User: The target is sarcosine oxidase, subunit gamma, from Rhodobacterales.

Target sequence: MHDLAPLTALGATTPRCDTIGTITIAENPDVALASVAARRGQSAPCAAALAAWLDAPAPGIAEHSGTHMAAFWLGPDMWMLEAPFATREGMAQDLAQRLKGMASVTEQTDAWARFDLSGDGLADMLARLTNLDLATLPQRFARRTVMEHVGCYLLRRDAGYSIYGPRSSAGSLHHALRLAAGAL

Starting minibinder: MKRKRLYGRAEDSGLKYVLRVPEDISKKDLEKVLDKVEEIADKYIKKNPDELINNDVEFTVGGKNYRAFFYL

Predicted starting complex, target first:
Amino acid sequence: MHDLAPLTALGATTPRCDTIGTITIAENPDVALASVAARRGQSAPCAAALAAWLDAPAPGIAEHSGTHMAAFWLGPDMWMLEAPFATREGMAQDLAQRLKGMASVTEQTDAWARFDLSGDGLADMLARLTNLDLATLPQRFARRTVMEHVGCYLLRRDAGYSIYGPRSSAGSLHHALRLAAGAL
Amino acid sequence: MKRKRLYGRAEDSGLKYVLRVPEDISKKDLEKVLDKVEEIADKYIKKNPDELINNDVEFTVGGKNYRAFFYL
């Protein structure tokens, strides 16, 4: 019979939250996600509509912006939109209507797992996992990287980092994060 | 409409899925939706597995729209 339960990507009934030394690794399933790709010739109108949606500038290259309604850069003319799942489950449909004619919008919520990192020593931990030179990157960077063969997005937040990896790789990514934190 | 996520695994293929349904879905309607999910998984695994795996699928049952994300 099916395991039909409200589980997280790691298969937990509540989000995992692991503290290893000074570092906390928290699974965050309360995120609705939608990707936005501007149509040819529509970059400026799309970016303007996104800024209105966010009540903040659209993200710059390899950066993120916004707070409650947020976004990060995925590539040229492409963004991932973030919002709380509890209140914005239908975000992709709303964005598709708002951006009609300007962009393609794809539901992304269930395709990704998010981990939020906080505590002391995060730069040393992440240096074991990513080739990105964190000291040279902007404060609010959002970059594609690979951590132990898992392609993911790494975002620097005000009080730590967020990492998005494919749902199918959530366990592998989480294991890699725990090992890196434990090796400090 | 408020929706919830239910996690399952297709019986024949073993594919995992995240099913999005209305929070107040009846047991009868849920069983019909699950039958459709099994049909989708079986059909696509045999013919077009790349179209299904790591993708959302939208579908209708009884005139209502649903979605499932399938993965390994």

Reply: Every structure and binding effect here is a computational prediction, not a measurement.

User: Binder Arg5 hydrogen-bonds to the target's Pro29 backbone, touches Phe85, salt-bridges Asp110 and lies near Arg167. Is R5E bad news for binding?

Reply: Yes, it is predicted to be very bad news. This candidate cannot be placed reliably, so its contacts are unknown; glutamate may repel target Asp110.

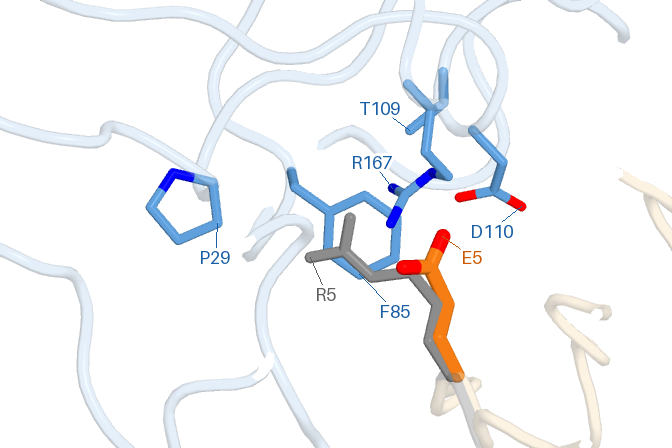
R5E overlaid on the earlier pose near target Pro29, Phe85 and Asp110, with the old side chain gray, the new orange and target residues blue. Here and below, any dashes link polar atoms that lie close in one sampled model; the description keeps to bonds found in a majority of the models.

User: Binder Asp56 sits near the similarly charged target Asp110. Could D56Y weaken the interaction?

Reply: Unlikely; predicted binding stays similar, so the starting design stays. Tyrosine touches target Glu107 and hydrogen-bonds to Asp110's side chain and backbone, yet these contacts bring no clear gain.

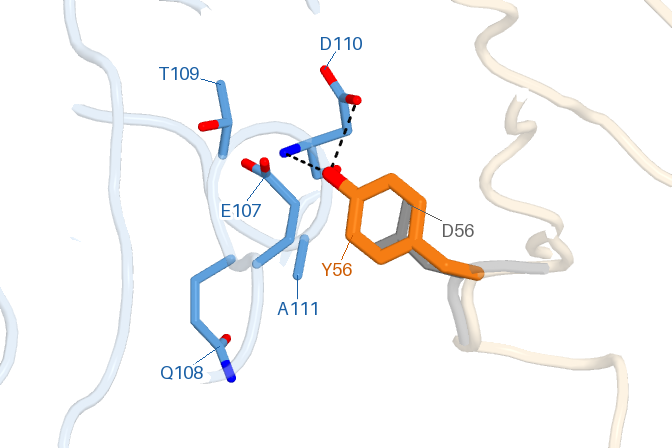
D56Y beside target Glu107 and Asp110.

User: Binder Leu34, in the helix, rests against target Leu4. Is L34A stronger or weaker than the running best?

Reply: Much stronger, as modelled, and it becomes the running best. Alanine touches target His2, which gains hydrogen bonds with binder Asp35. The smaller side chain probably lets the target's N-terminal tail settle against the helix.

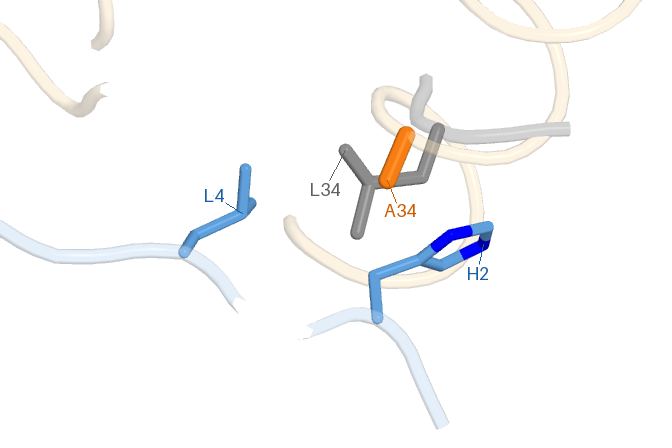
L34A beside target His2 and Leu4.

User: Binder Tyr17 touches target Leu4, and binder Phe69 meets target Asp110, Ala111 and Arg167. Is Y17A with F69V expected to increase affinity?

Reply: No; a decrease is expected. The binder shifts, with alanine meeting target Met1 and valine target Glu107. Losing aromatic surface from the sheet may hurt, but neither replacement is isolated.

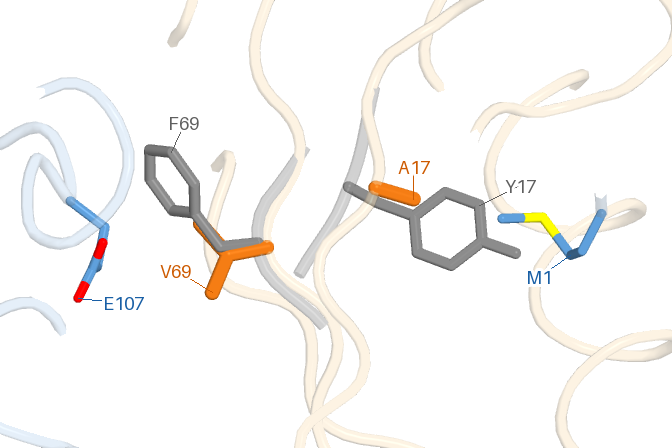
Y17A and F69V near target Met1 and Glu107, with the old binder overlaid on the new pose.

User: Binder Lys2, in a loop, only grazes target Ala86. Real talk, is K2E bad news?

Reply: No, the prediction is neutral, and it isn't kept. Glutamate makes no lasting target contact, suggesting this position contributes little.

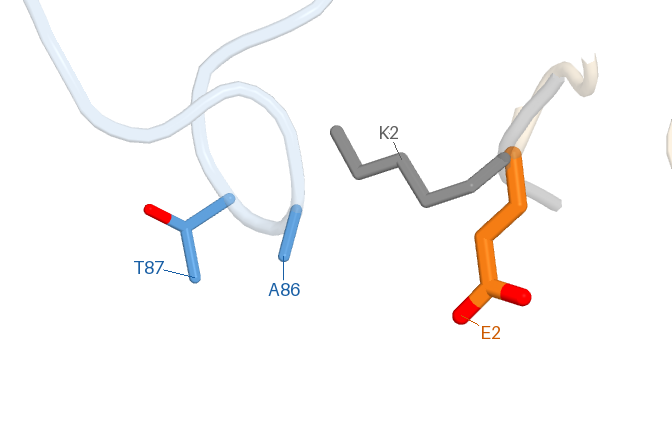
K2E near target Ala86 and Thr87.

User: Binder Leu6 lies along target Leu4, Ala5 and Pro6; binder Glu38 touches target His2. Is L6P with E38L bad news?

Reply: Yes, predicted binding falls sharply. Binder Leu38 still meets target His2, but the proline only brushes the tail, the pose shifts, and binder Tyr7 loses its backbone hydrogen bond to target Ala5. Proline plausibly distorts the first strand, though E38L may contribute.

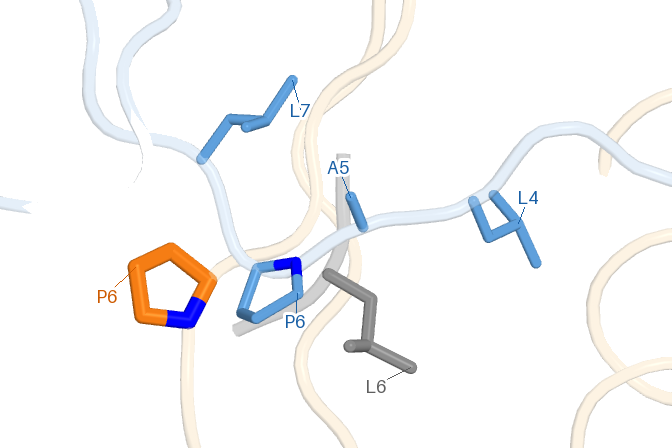
L6P beside target Leu4, Ala5, Pro6 and Leu7.

User: Binder Arg67 touches target Glu107, while binder Phe69 covers target Asp110, Ala111 and Arg167. Could R67Y with F69W weaken the interaction?

Reply: Yes, weakening is predicted. Tyrosine keeps the Glu107 contact, while tryptophan loses Arg167. Removing positive charge near an acidic patch, or enlarging the ring, could be responsible.

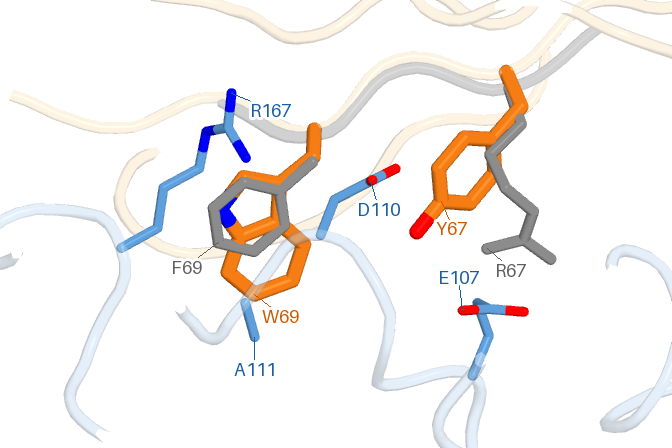
R67Y and F69W beside target Glu107, Asp110, Ala111 and Arg167.

User: Binder Arg5 engages target Pro29 and Phe85; binder Asp35 hydrogen-bonds to target His2. Is R5L with D35N stronger or weaker than the running best?

Reply: Much weaker, by prediction. Leucine still touches Phe85 but cannot hydrogen-bond to Pro29. Asparagine keeps a hydrogen bond to His2, though the backbone one disappears. Either loss may matter.

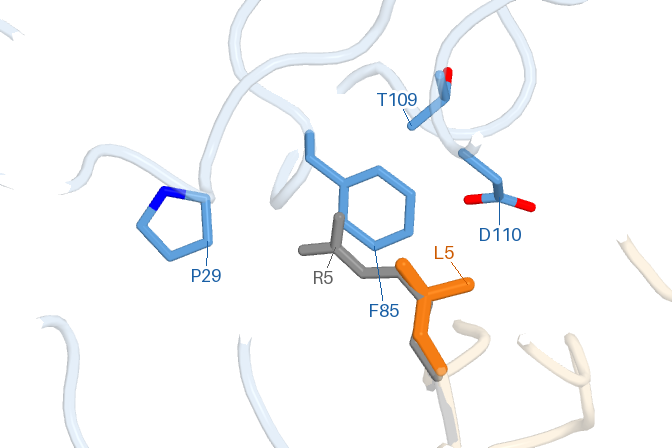
R5L beside target Pro29 and Phe85.

User: Binder Asp56 faces the acidic target Glu107 and Asp110; binder Phe69 touches target Asp110, Ala111 and Arg167. Is D56Y with F69Y expected to increase affinity?

Reply: Yes, an increase is expected, and both carry forward. Binder Tyr56 contacts Glu107 and hydrogen-bonds to Asp110, binder Tyr69 covers Asp110 and Ala111, and binder Arg67 gains a salt bridge to Glu107. Trading repulsion for hydrogen bonds probably helps, although D56Y alone is neutral in the starting design, so context seems to matter.

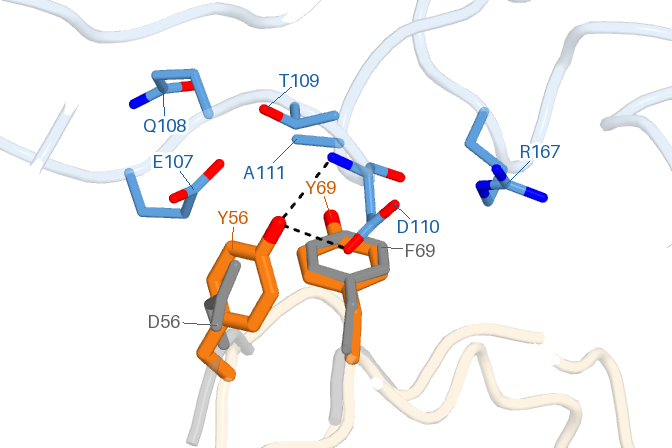
D56Y and F69Y beside target Glu107, Asp110 and Ala111.

User: Binder Ala34 touches target His2. Real talk, is A34L bad news?

Reply: Yes, modelled binding suffers badly. Leucine returns to target Leu4, while binder Leu30 loses that contact and binder Asp35 loses its backbone hydrogen bond to His2. Bulk here again seems to displace the tail.

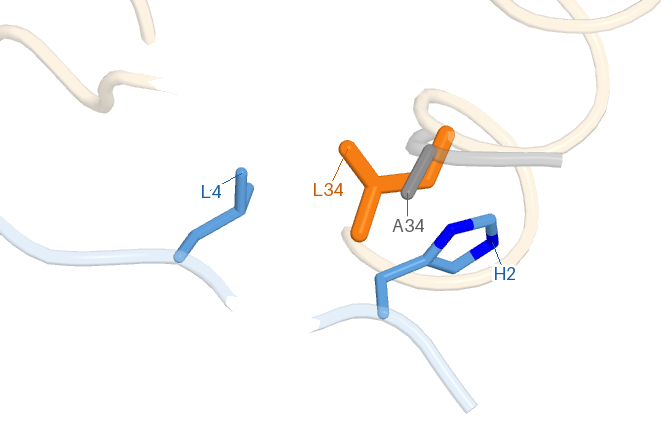
A34L beside target His2 and Leu4.

User: Binder Tyr69 rests on target Asp110 and Ala111. Is Y69R bad news for binding?

Reply: Yes, a large drop is predicted. Arginine keeps only Ala111, and binder Tyr56 loses its packing and backbone hydrogen bond with Asp110. Despite the nearby acids, a ring's shape apparently matters more than positive charge.

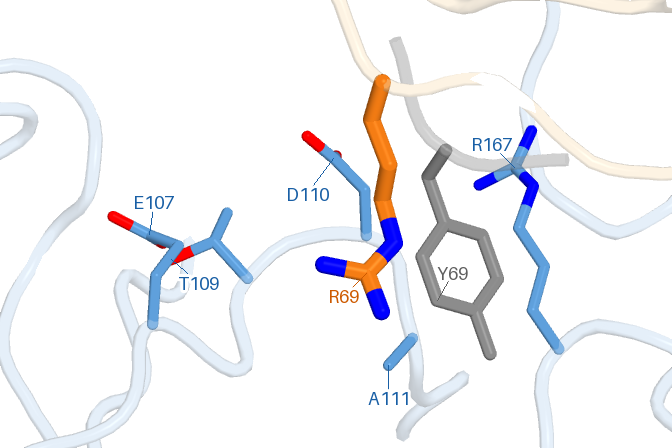
Y69R beside target Asp110 and Ala111.

User: Binder Gly14 has no stable target contact; binder Tyr69 meets target Asp110 and Ala111. Could G14N with Y69F weaken the interaction?

Reply: Unlikely; it is expected to stay similar, and neither replacement is kept. Asparagine makes no lasting contact, while phenylalanine retains both partners and adds target Arg167. The hydroxyl looks dispensable.

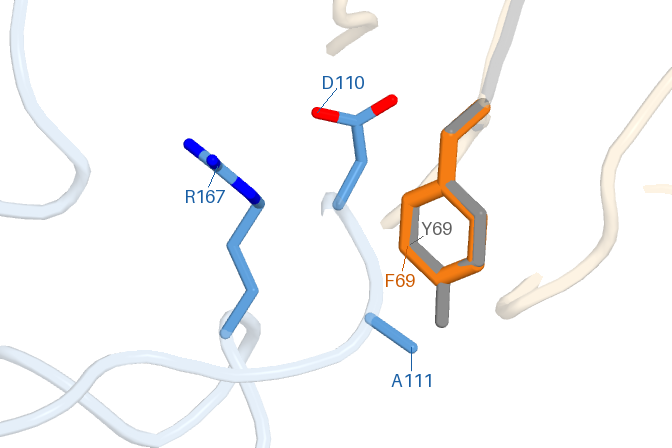
Y69F beside target Asp110, Ala111 and Arg167.

User: Binder Leu6 lines the target's tail. Binder Arg20 touches target Phe85 and salt-bridges Glu89, Glu107 and Asp110. Is L6Y with R20N stronger or weaker than the running best?

Reply: Far weaker, as computed. Tyrosine preserves the tail contacts, but asparagine merely skims Phe85 and Asp110. The lost salt bridges are a likely cause, though this candidate doesn't separate the replacements.

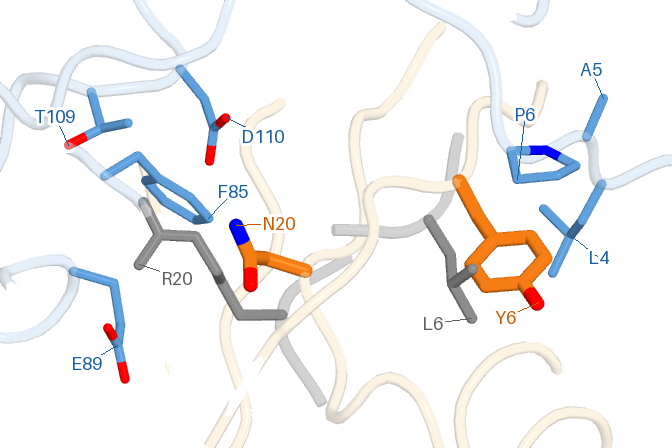
L6Y and R20N near target Leu4, Phe85, Glu89 and Asp110.

User: Binder Leu6 spans target Leu4, Ala5 and Pro6. Is L6V expected to increase affinity?

Reply: No; a decrease is expected. Valine reaches only Leu4 and is probably too short, even though binder Glu31 gains contacts with target Met1 and His2.

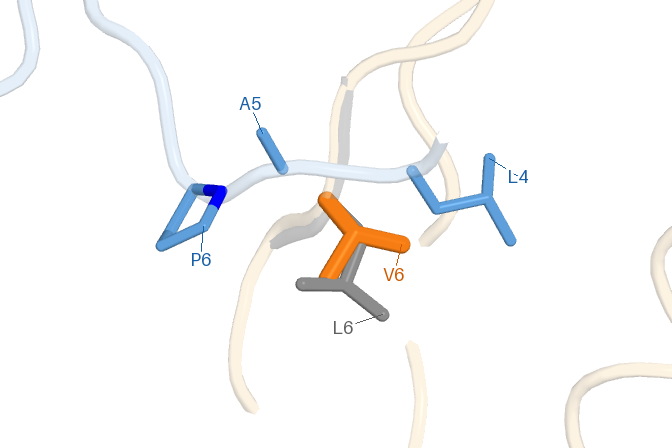
L6V beside target Leu4, Ala5 and Pro6.

User: Binder Ala34 touches target His2; binder Tyr56 engages target Glu107 and Asp110. Real talk, is A34V with Y56Q bad news?

Reply: Yes, predicted binding suffers. Valine touches target His2 and Leu4, while glutamine scarcely reaches Glu107. The binder also loses Asp35's backbone hydrogen bond and Arg67's salt bridge. Crowding the tail and removing the ring may both contribute.

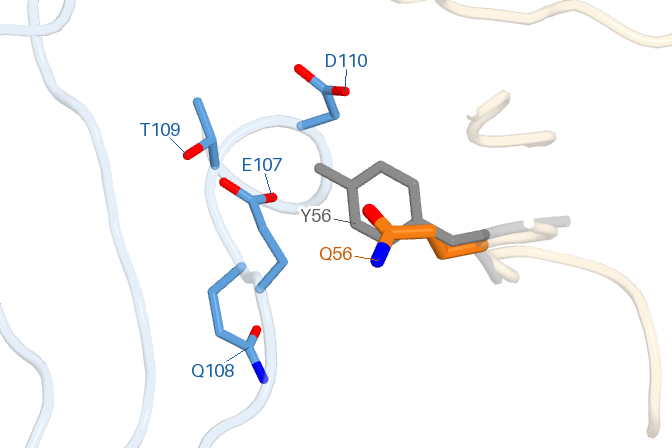
Y56Q beside target Glu107 and Asp110.

User: Binder Tyr69 covers target Asp110 and Ala111. Is Y69I bad news for binding?

Reply: Yes, very bad news in the prediction. Isoleucine touches both, but binder Tyr56 loses its packing and backbone hydrogen bond with Asp110. A flat ring at position 69 may support that neighbouring tyrosine.

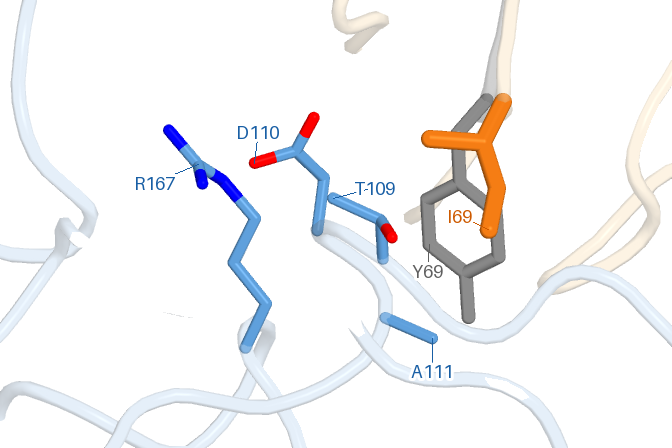
Y69I beside target Asp110 and Ala111.

User: Binder Ala10, in the first strand, has no stable target contact; the binder's terminal Leu72 grazes target Ser168. Could A10M with L72Q weaken the interaction?

Reply: Unlikely; strengthening is predicted, and both carry forward. Methionine makes no lasting contact, and glutamine still only grazes Ser168. Elsewhere, binder Glu31 gains contact with target Met1, and binder Glu38 hydrogen-bonds to target His2. The replaced residues' own contacts don't explain the gain.

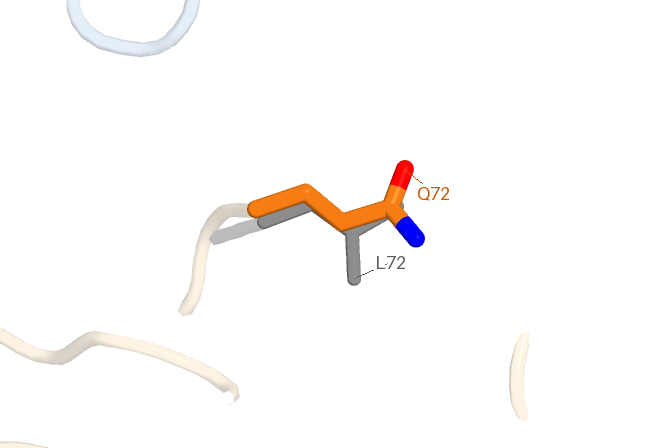
L72Q, with no target residue close enough to draw.

User: Which design is best overall?

Reply: The one carrying A10M, L34A, D56Y, F69Y and L72Q, which has a confidently modelled interface and is predicted to bind far better than the start.

Final sequence: MKRKRLYGRMEDSGLKYVLRVPEDISKKDLEKVADKVEEIADKYIKKNPDELINNYVEFTVGGKNYRAYFYQ

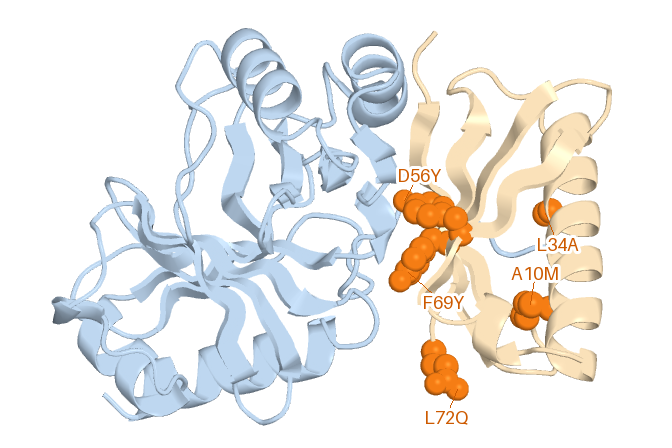
The final complex, with the target pale blue, the binder pale orange and side chains that differ from the start as orange spheres.

User: What does this target want from a binder?

Reply: The predictions favor gripping two regions. At the target's N-terminal tail, they favor binder Leu6 for its reach, binder Tyr7 pairing backbones with target Ala5, and a small Ala34 in the binder's helix, apparently letting its Glu31, Asp35 and Glu38 engage target Met1 and His2.

At the target's acidic Glu89, Glu107 and Asp110, they favor the binder's positive Arg20 and Arg67, plus its Tyr56 alongside tyrosine or phenylalanine at 69, though some of that evidence comes from paired replacements. Nearby, binder Arg5 anchors to the target's Pro29 backbone.

In the binder, they disfavor negative charge at 5, a shorter side chain at 6, bulk at 34 and nonaromatic residues at 69, and probably also proline at 6 or losing the charge at 20.